Engineer: An arginine at the end of a target strand stands out at this site, with the binder's CDR3 gathered around it. The target is a flavodoxin family protein from Desulfomicrobiaceae, and the binder is a nanobody.

Target sequence: MELVLSLSPHKGGTTETLAAAVAGMRQARCLFLRDFHITPCRGCGACRQGVCPLAAGDDAEALFARVAAASRLIMVAPVYFYHVPALAKAWIDRAQTRYWSGPPAVASKPAAALLVAGRPRGEELFSGIVRTLRFFLPYLGFALGPVVGLRGVEGPGDLDACVWEAVRGGLAAWPHPEGG

Starting nanobody: QVQLVESGGGSVQAGGSLRLSCVASGDTLRLYAMGWFRQAPGKEREGVAALITRSGTAYYADSVKGRFTVSLDNAKNTVYLQMNSLKPEDTALYYCAADEVIDIYRGFLADFEYWGQGTQVTVSA

The predicted pose of the binder on its target:
Amino acid sequence: MELVLSLSPHKGGTTETLAAAVAGMRQARCLFLRDFHITPCRGCGACRQGVCPLAAGDDAEALFARVAAASRLIMVAPVYFYHVPALAKAWIDRAQTRYWSGPPAVASKPAAALLVAGRPRGEELFSGIVRTLRFFLPYLGFALGPVVGLRGVEGPGDLDACVWEAVRGGLAAWPHPEGG
Amino acid sequence: QVQLVESGGGSVQAGGSLRLSCVASGDTLRLYAMGWFRQAPGKEREGVAALITRSGTAYYADSVKGRFTVSLDNAKNTVYLQMNSLKPEDTALYYCAADEVIDIYRGFLADFEYWGQGTQVTVSA
């Protein structure tokens, strides 16, 4: 099953509108990170030789399990200060529990990302998110492929024909590997 | 880790045509956007034409629409710019650019990570 995951902390905003619309067009399931309780990793190290002490009290591991069960993944995220929102990074950091084993030997399930920024300018606006997702997603069995970065998008009304053309273009023939 | 090499620049009279080529080499499998920029003396570098590699969707600056065509040969990792009906105002150093991210602002590709060294196009009146 294809999964679209919104990383936005904000209900009803541009990111969630985009995520829901993409999921509808692709007949994918849509999940919203803000619906999950995530306590940030505290760096305690207990998960190296045991289970995370936070796992029984929140949804971080349950969400990892749901994402890892998907056959294809599209992440949709707003850009806050040149990165994902704090809630998203808190969830990503909880993958420490998977870090000690390394990623699966085969981590080739296709993933894509759609990144939404209000600012029109800024060098390397998306590169930090791309770096993080490229190294994080293999721990859930995915390899990051196309990324579409959308600048100057401040509300759902800014999801115009040009935005949709870029989204469809970036996902054209995806998830098939390039050259294959 | 990606290298871009432009060719095909030169001198031509107004009304003439040129075709620029840019060969990408190195770690090219994740290049999802490619295109052309230009910089005339004393001016800021500006976008000319670009495309999304997966779909071939092309974007053009208003000043070149109808005259220039960008295209991609995936088998050769080569992006082309066909420039027709050239004007003296098209005189510039033309750069190939590529990126792993399809970075869009107001219907044009806004930012690129990799750049070539440029090829000169000179259009005389």
């Amino acid at each position: 099953m294809e999964l679209v995951l919104s990383l936005s902390p904000h209900k009803g905003g541009t990111t969630e509108t985009l995520a829901a619309a993409v999921a509808g067009m692709r007949q994918a399931r849509c999940l919203f990170l803000r619906d999950f309780h995530i306590t940030p990793c505290r760096g305690c190290g207990a998960c190296r030789q045991g289970v995370c002490p936070l796992a029984a009290g929140d949804d971080a591991e349950a969400l990892f399990a749901r994402v890892a069960a998907a056959s294809r993944l599209i992440m949709v995220a707003p850009v806050y200060f040149y990165h994902v929102p704090a809630l998203a990074k808190a969830w990503i950091d909880r993958a420490q529990t998977r870090y000690w084993s390394g990623p699966p030997a085969v981590a080739s399930k296709p993933a894509a990302a759609l990144l939404v920024a209000g600012r029109p300018r800024g060098e390397e606006l998306f590169s930090g998110i791309v770096r993080t997702l490229r190294f994080f997603l293999p721990y859930l069995g995915f390899a990051l492929g196309p990324v579409v970065g959308l600048r100057g998008v401040e509300g759902p009304g800014d999801l115009d024909a040009c935005v949709w053309e870029a989204v469809r273009g970036g996902l054209a023939a995806w998830p098939h590997p390039e050259g294959g | 880790q990606v290298q871009l090499v432009e060719s095909g620049g030169g001198s031509v009279q107004a009304g003439g045509s040129l075709r620029l080529s840019c060969v990408a080499s190195g770690d090219t499998l994740r290049l999802y956007a490619m295109g052309w920029f230009r910089q005339a003396p004393g001016k800021e570098r500006e976008g000319v034409a670009a495309l999304i590699t997966r779909s071939g969707t092309a974007y053009y600056a208003d000043s070149v629409k109808g005259r220039f065509t960008v295209s991609l040969d995936n088998a050769k990792n080569t992006v082309y710019l066909q420039m027709n009906s050239l004007k003296p105002e098209d005189t510039a150093l033309y750069y190939c650019a590529a990126d792993e991210v399809i970075d869009i602002y107001r219907g044009f590709l806004a930012d690129f990570e990799y750049w070539g060294q440029g090829t000169q196009v000179t259009v005389s009146a």

How do they meet?

Analyst: All structures and binding changes here are predictions, not measurements. Numbering is sequential along each chain, with no antibody scheme. That arginine, Arg151, forms salt bridges with binder Asp103 and Asp111. CDR3 pairs backbone to backbone with the target strand from Val147 to Arg151, while CDR2 rests on the helix bearing Glu165 and Gly169 and on the loop beyond.

Engineer: Binder Thr57, in CDR2, lies against target Glu165. What does Thr57Arg do?

Analyst: Computed binding goes down sharply, so the starting sequence remains the working design. Arg57 forms a salt bridge with Glu165, which looks favorable and leaves the loss unexplained.

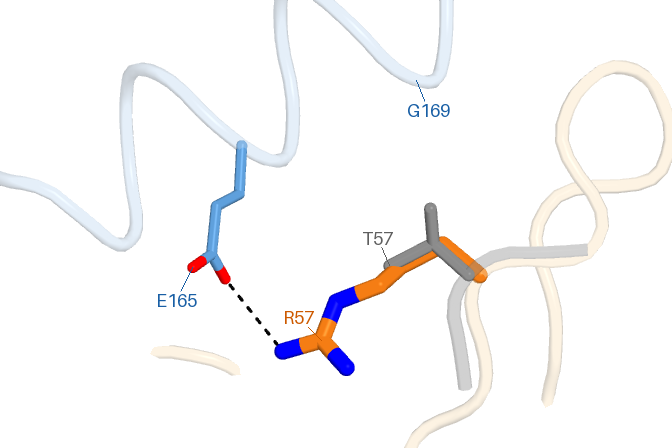
Thr57Arg, with the old side chain gray, the new one orange, and target Glu165 and Gly169 blue. In every panel, a dashed line is a polar contact in that particular model; the description keeps to bonds found in a majority of the models.

Engineer: In CDR1, Tyr32 touches target Gly145 and Pro146. In CDR2, Arg54 meets target Pro146 and Trp174 and hydrogen-bonds to the Ala172 backbone. What about Tyr32Phe with Arg54Met?

Analyst: The predicted effect is neutral, and neither is kept. Phe32 retains the ring's contacts, while Met54 loses the hydrogen bond but adds target Ala173. Nonpolar contact may offset the lost bond.

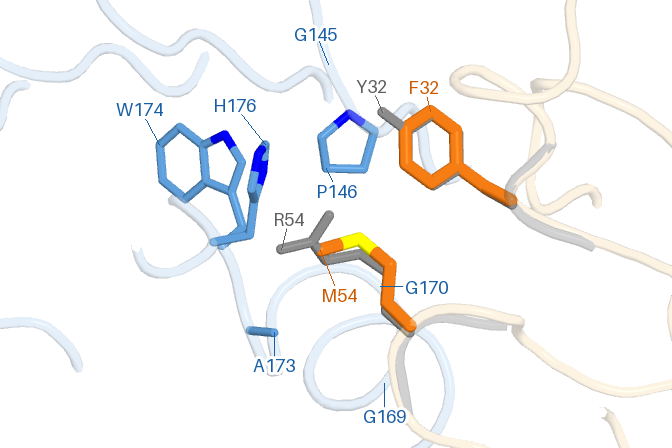
Arg54Met and Tyr32Phe near target Gly145, Pro146, Ala173 and Trp174.

Engineer: In CDR3, Glu100 forms a salt bridge with target Arg134, and Tyr105 rests on target Pro120, Arg151 and Gly152. How does Glu100Gln with Tyr105Asn fare?

Analyst: It is a much poorer predicted binder and is dropped. The model cannot place it reliably. Losing the charge, the aromatic ring or both could be responsible.

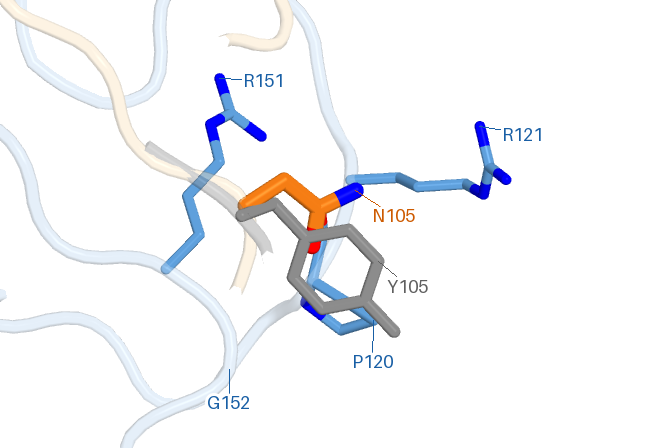
Tyr105Asn beside target Pro120, Arg151 and Gly152.

Engineer: And Glu100Phe alone, replacing that partner of target Arg134 with a ring?

Analyst: It scores below the working design, so Glu100 stays. Phe100 only grazes target Arg134 and Val147. Binder Arg30 also loses its packing against Arg134, and binder Val101 leaves target Phe126. A neutral ring probably cannot replace the charge pairing.

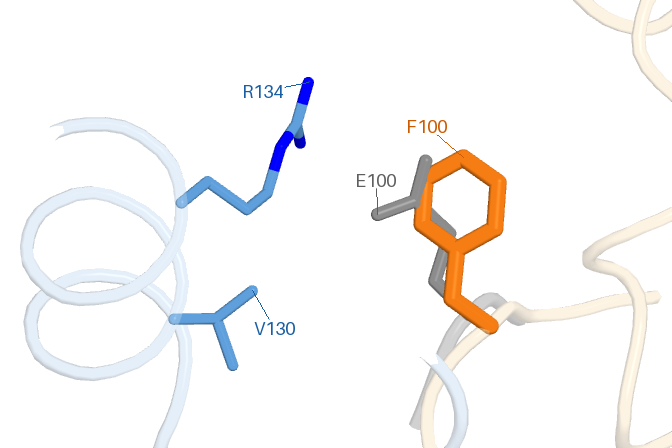
Glu100Phe with target Val130 and Arg134.

Engineer: Ile102, in CDR3, makes backbone hydrogen bonds with target Val147 and Gly149 and sits against Val148. What happens with Ile102Arg?

Analyst: It is predicted to destabilize the complex greatly and is discarded. No trustworthy pose emerges, but a long, charged side chain likely suits this nonpolar spot poorly.

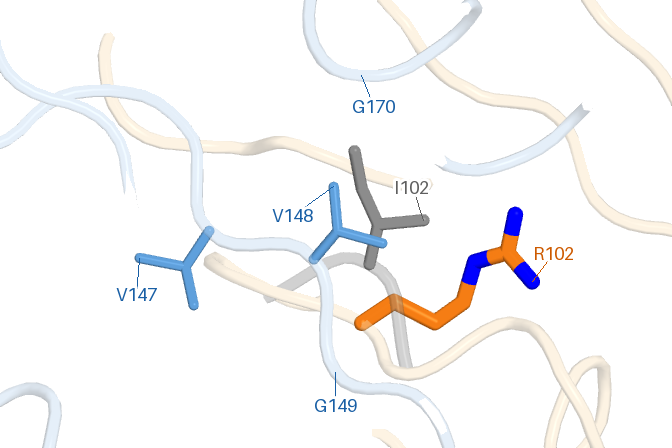
Ile102Arg laid onto the earlier design's pose, near target Val147, Val148 and Gly149.

Engineer: Asp111, also in CDR3, pairs with target Arg151 and hydrogen-bonds to the Glu124 backbone. What does Asp111Asn give?

Analyst: A better predicted binder, which becomes the working design. Asn111 trades those contacts for packing against target Glu123 and a hydrogen bond to its backbone, while binder Val101 leaves target Phe126. Removing a negative charge near these glutamates may outweigh the lost salt bridge.

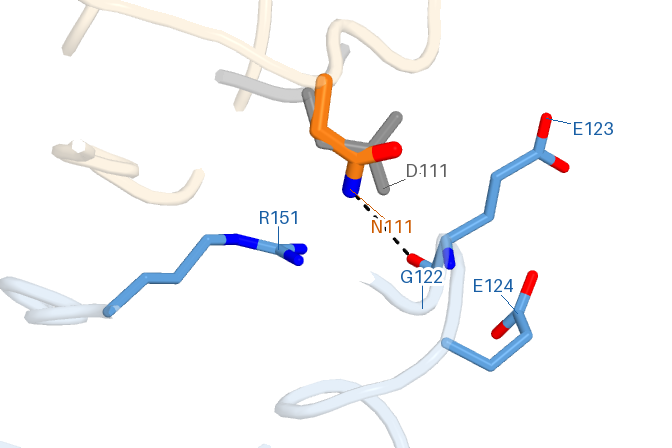
Asp111Asn among target Glu123, Glu124 and Arg151.

Engineer: Ser55, in CDR2, touches target Gly169. Ile104, in CDR3, touches target Ala166 and bonds backbone to backbone with Gly149 and Arg151. What about Ser55Ile with Ile104Val?

Analyst: The predicted effect is negative, and both are left behind. Ile55 adds target Ala172 and Ala173, and binder Tyr32 and Arg54 also reach Ala173. Val104 keeps the backbone bonds and adds target Leu150. These extra contacts do not explain the decline, and neither mutation can be singled out.

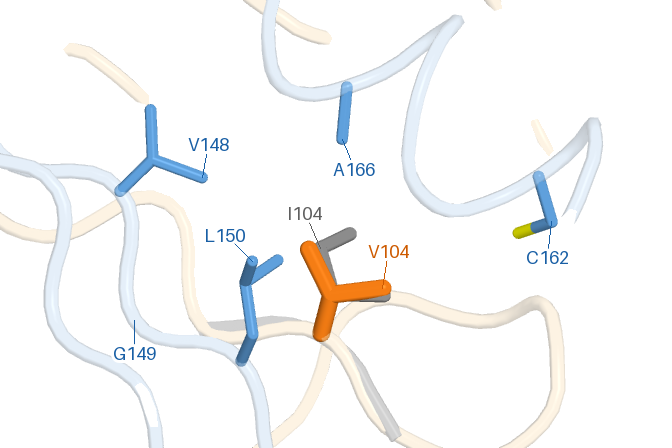
Ile104Val near target Gly149, Leu150 and Ala166.

Engineer: Suppose Thr57Ser, next to target Glu165, comes with Tyr105Phe, on target Pro120, Arg151 and Gly152?

Analyst: Computed binding holds about level, and the working design stands. Ser57 hydrogen-bonds to Glu165, and Phe105 keeps the same neighbors, suggesting the tyrosine hydroxyl is dispensable. Binder Ile104 gains target Leu150, while binder Asn111 lets go of target Glu123.

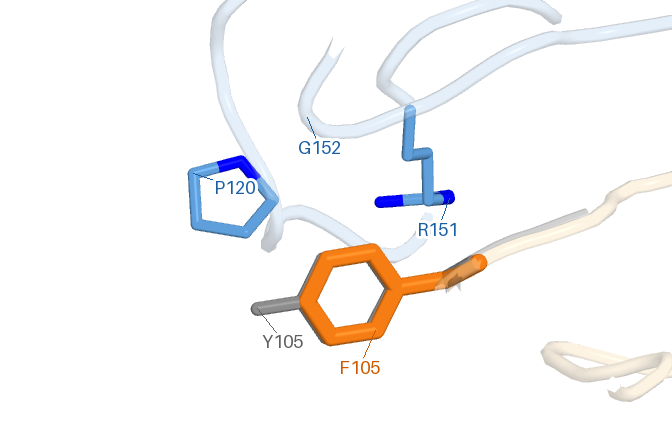
Tyr105Phe against target Pro120, Arg151 and Gly152.

Engineer: In CDR2, Ser55 meets target Gly169, and Tyr59 just brushes target Glu165 and Ala166. How about Ser55His with Tyr59Asn?

Analyst: That variant scores far below the working design and is set aside. His55 adds target Ala172 and Ala173, Asn59 has no lasting contact, and the pose shifts. Despite some new contacts elsewhere, binder Asp103 leaves target Phe126, and binder Ile104 loses its backbone bonds to target Gly149 and Arg151. Disrupted strand pairing is a plausible cause.

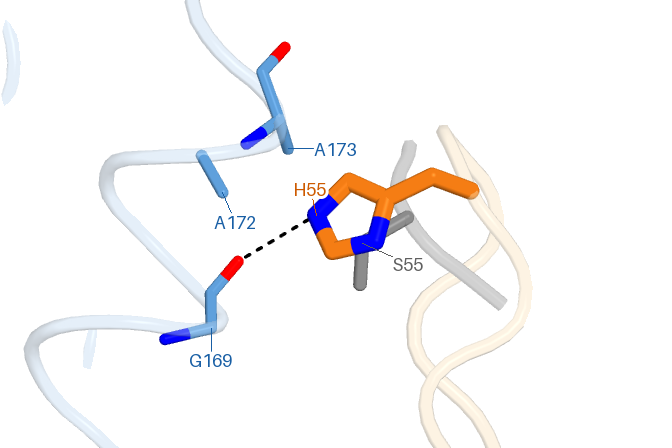
Ser55His near target Gly169, Ala172 and Ala173, with the old binder laid onto the new pose.

Engineer: What about Thr57Ile, against target Glu165, with Ile104Tyr, where the isoleucine pairs with the target strand and touches Ala166?

Analyst: Computed binding goes up, and both join the working design. Ile57 still meets Glu165. Tyr104 keeps the backbone bonds and spreads across target Leu150, Cys162, Val163 and Ala166. Binder Ser55 gains a hydrogen bond to the target Gly169 backbone, while binder Asn111 loses target Glu123. The ring may fill nonpolar space between strand and helix, though this variant cannot separate the mutations.

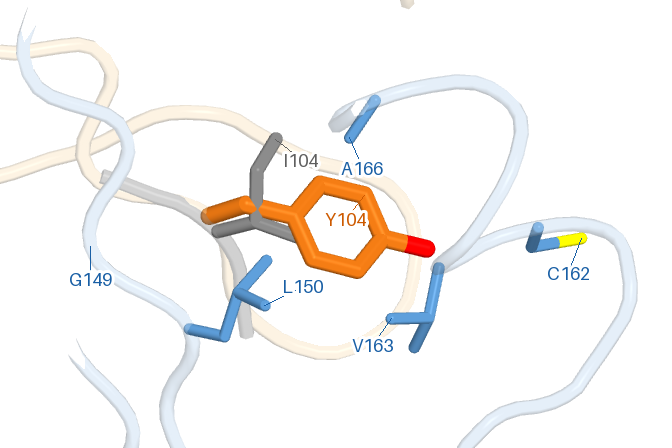
Ile104Tyr with target Leu150, Cys162, Val163 and Ala166.

Engineer: Binder Ile102 also pairs with that strand, lying on target Val148. What does Ile102Phe do?

Analyst: The predicted effect is strongly negative, so isoleucine stays. The binder's placement becomes uncertain. The ring may be too bulky to fit while the backbones pair.

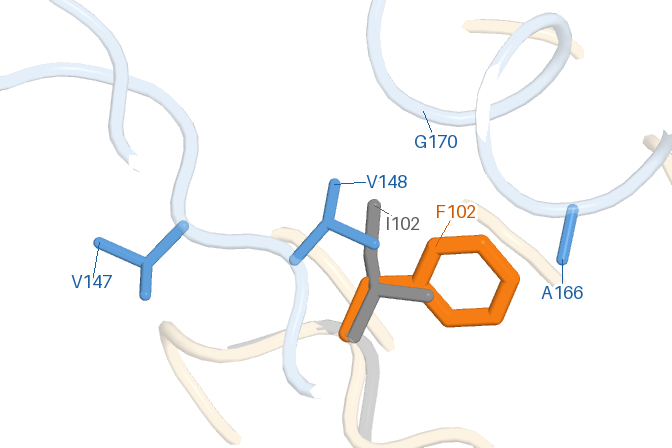
Ile102Phe near target Val147, Val148, Ala166 and Gly170.

Engineer: And Ile102Val there, with Ser55Ile replacing the serine now bonded to target Gly169?

Analyst: It is a poorer predicted binder, and neither carries forward. Val102 keeps the strand contacts. Ile55 loses the hydrogen bond and adds target Ala172, while binder Tyr32 and Arg54 reach target Ala173. The missing hydroxyl or the smaller side chain at 102 could be the cost.

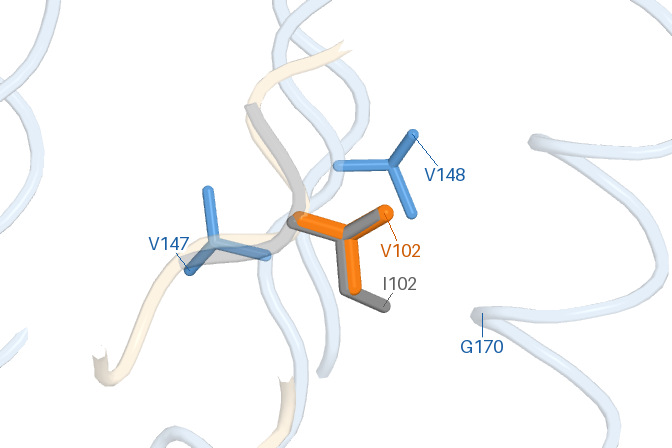
Ile102Val beside target Val147, Val148 and Gly170.

Engineer: Leu29, in CDR1, has no consistent contact with the target. What about Leu29Phe?

Analyst: It scores about even with the working design and is not adopted. Phe29 finds no regular partner either, which probably explains the indifference.

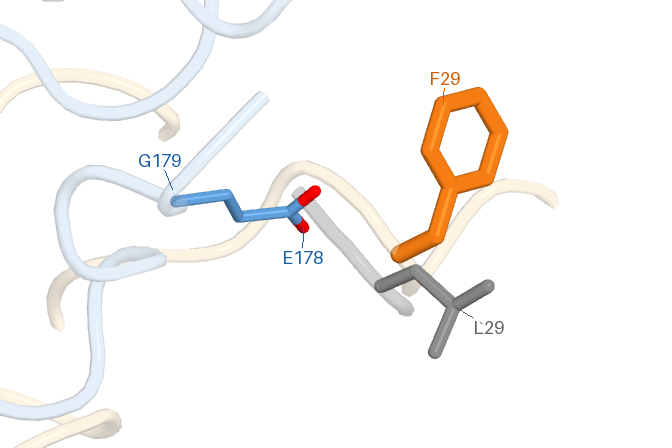
Leu29Phe with target Glu178 and Gly179.

Engineer: Binder Tyr104 covers target Leu150, Cys162, Val163 and Ala166. How does Tyr104Asn fare?

Analyst: Computed binding goes down steeply, and tyrosine is retained. There is no dependable pose to inspect, but a small polar amide presumably cannot cover that nonpolar patch.

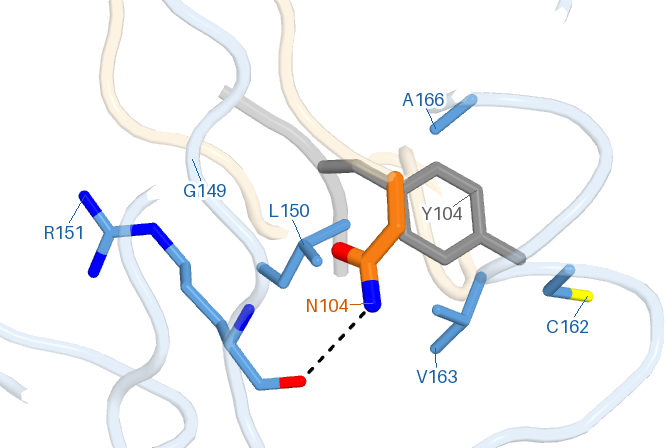
Tyr104Asn near target Leu150, Cys162, Val163 and Ala166.

Engineer: And Tyr104Asp, on the same patch, where the tyrosine's backbone bonds to target Gly149 and Arg151?

Analyst: It is predicted to destabilize the complex severely and is dropped. Again the pose is unresolved. Aspartate removes the ring and adds a charge that is likely costly to bury.

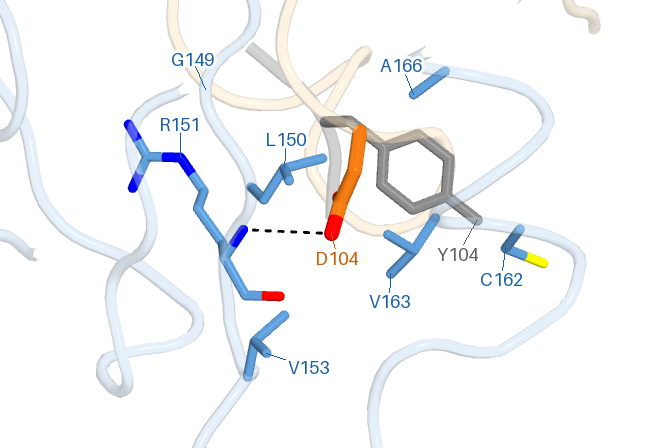
Tyr104Asp with target Leu150, Arg151, Cys162 and Val163.

Engineer: In CDR2, Ile52 touches target Gly169 and Ile57 touches target Glu165. What about Ile52Leu with Ile57Thr?

Analyst: Predicted binding is essentially unchanged, so the working design stays. Both keep their partners, though binder Ser55 loses its hydrogen bond to Gly169. Restoring threonine without evident cost hints that Tyr104 supplied the earlier gain, unless Leu52 compensates.

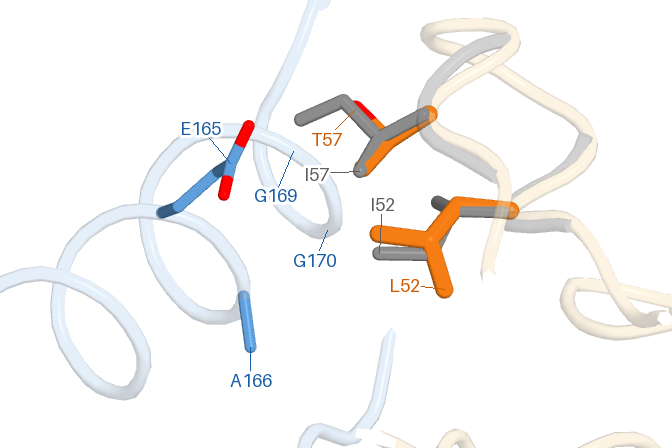
Ile52Leu and Ile57Thr along target Glu165, Ala166, Gly169 and Gly170.

Engineer: Binder Arg54 now only skims target Ala172 and His176. What does Arg54Asn do?

Analyst: It is predicted to stabilize the complex and enters the working design. Asn54 hydrogen-bonds to the backbone of target Gly170 and Ala172. A short amide seems to suit the exposed backbone at this helix end better than a long, flexible side chain.

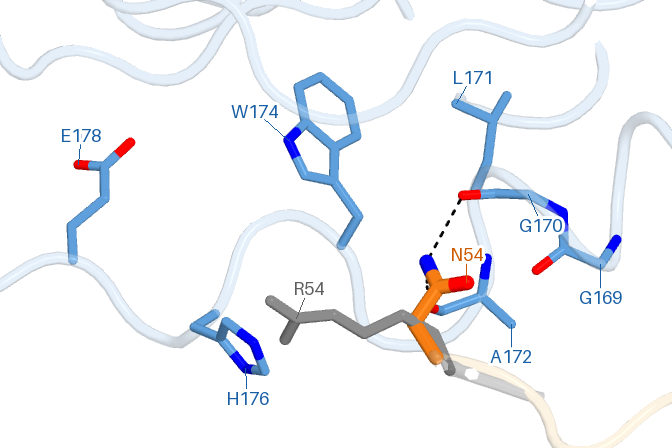
Arg54Asn near target Gly170, Ala172 and His176.

Engineer: Arg30, in CDR1, sits near the like charge of target Arg134, and binder Ile102 still lies on target Val148. What about Arg30His with Ile102Leu?

Analyst: That is a far poorer predicted binder, and neither is kept. His30 rests against Arg134, and Leu102 keeps the strand contacts while adding target Gly170. Some packing appears elsewhere, but binder Asn54 loses its bond to Gly170 and binder Ser55 leaves target Gly169. Leucine's different branching may unsettle CDR2, although His30 could also contribute.

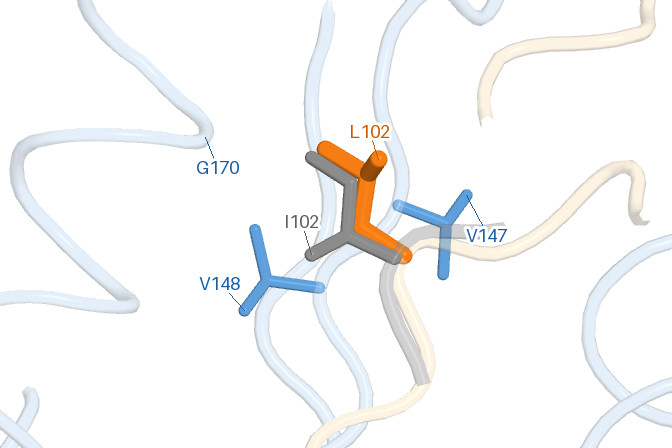
Ile102Leu with target Val147, Val148 and Gly170.

Engineer: Which design comes out best overall?

Analyst: The one carrying Arg54Asn, Thr57Ile, Ile104Tyr and Asp111Asn, a far better predicted binder than the start.

Final sequence: QVQLVESGGGSVQAGGSLRLSCVASGDTLRLYAMGWFRQAPGKEREGVAALITNSGIAYYADSVKGRFTVSLDNAKNTVYLQMNSLKPEDTALYYCAADEVIDYYRGFLANFEYWGQGTQVTVSA

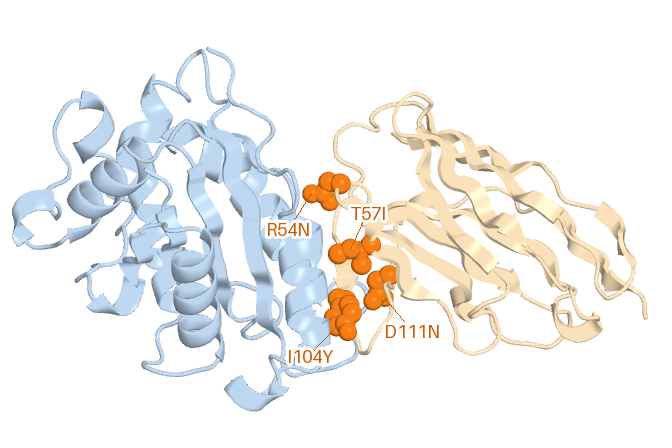
The final complex, with the target pale blue, the binder pale orange, and side chains that differ from the start as orange spheres.

Engineer: What does this target want from a binder?

Analyst: The predictions favor a CDR3 that pairs with the target strand through the backbones of binder positions 102 and 104. At 102 they favor isoleucine: arginine and phenylalanine lose heavily, while valine and leucine appear only in losing pairs. At 104 they favor tyrosine, spanning the nonpolar patch between strand and helix. Around this core, binder Glu100 and Asp103 supply acids for target Arg134 and Arg151, and an aromatic ring at binder 105 covers target Pro120.

They also favor asparagine at binder 54, for the helix end, and neutral asparagine over aspartate at binder 111. Binder 57 appears to accept threonine, serine or isoleucine. The changes to avoid are arginine at 57, a small polar residue at 104, loss of the acid at 100, and probably bulk in place of binder Ser55, though that always comes with another mutation. An added contact or salt bridge does not by itself mean better predicted binding.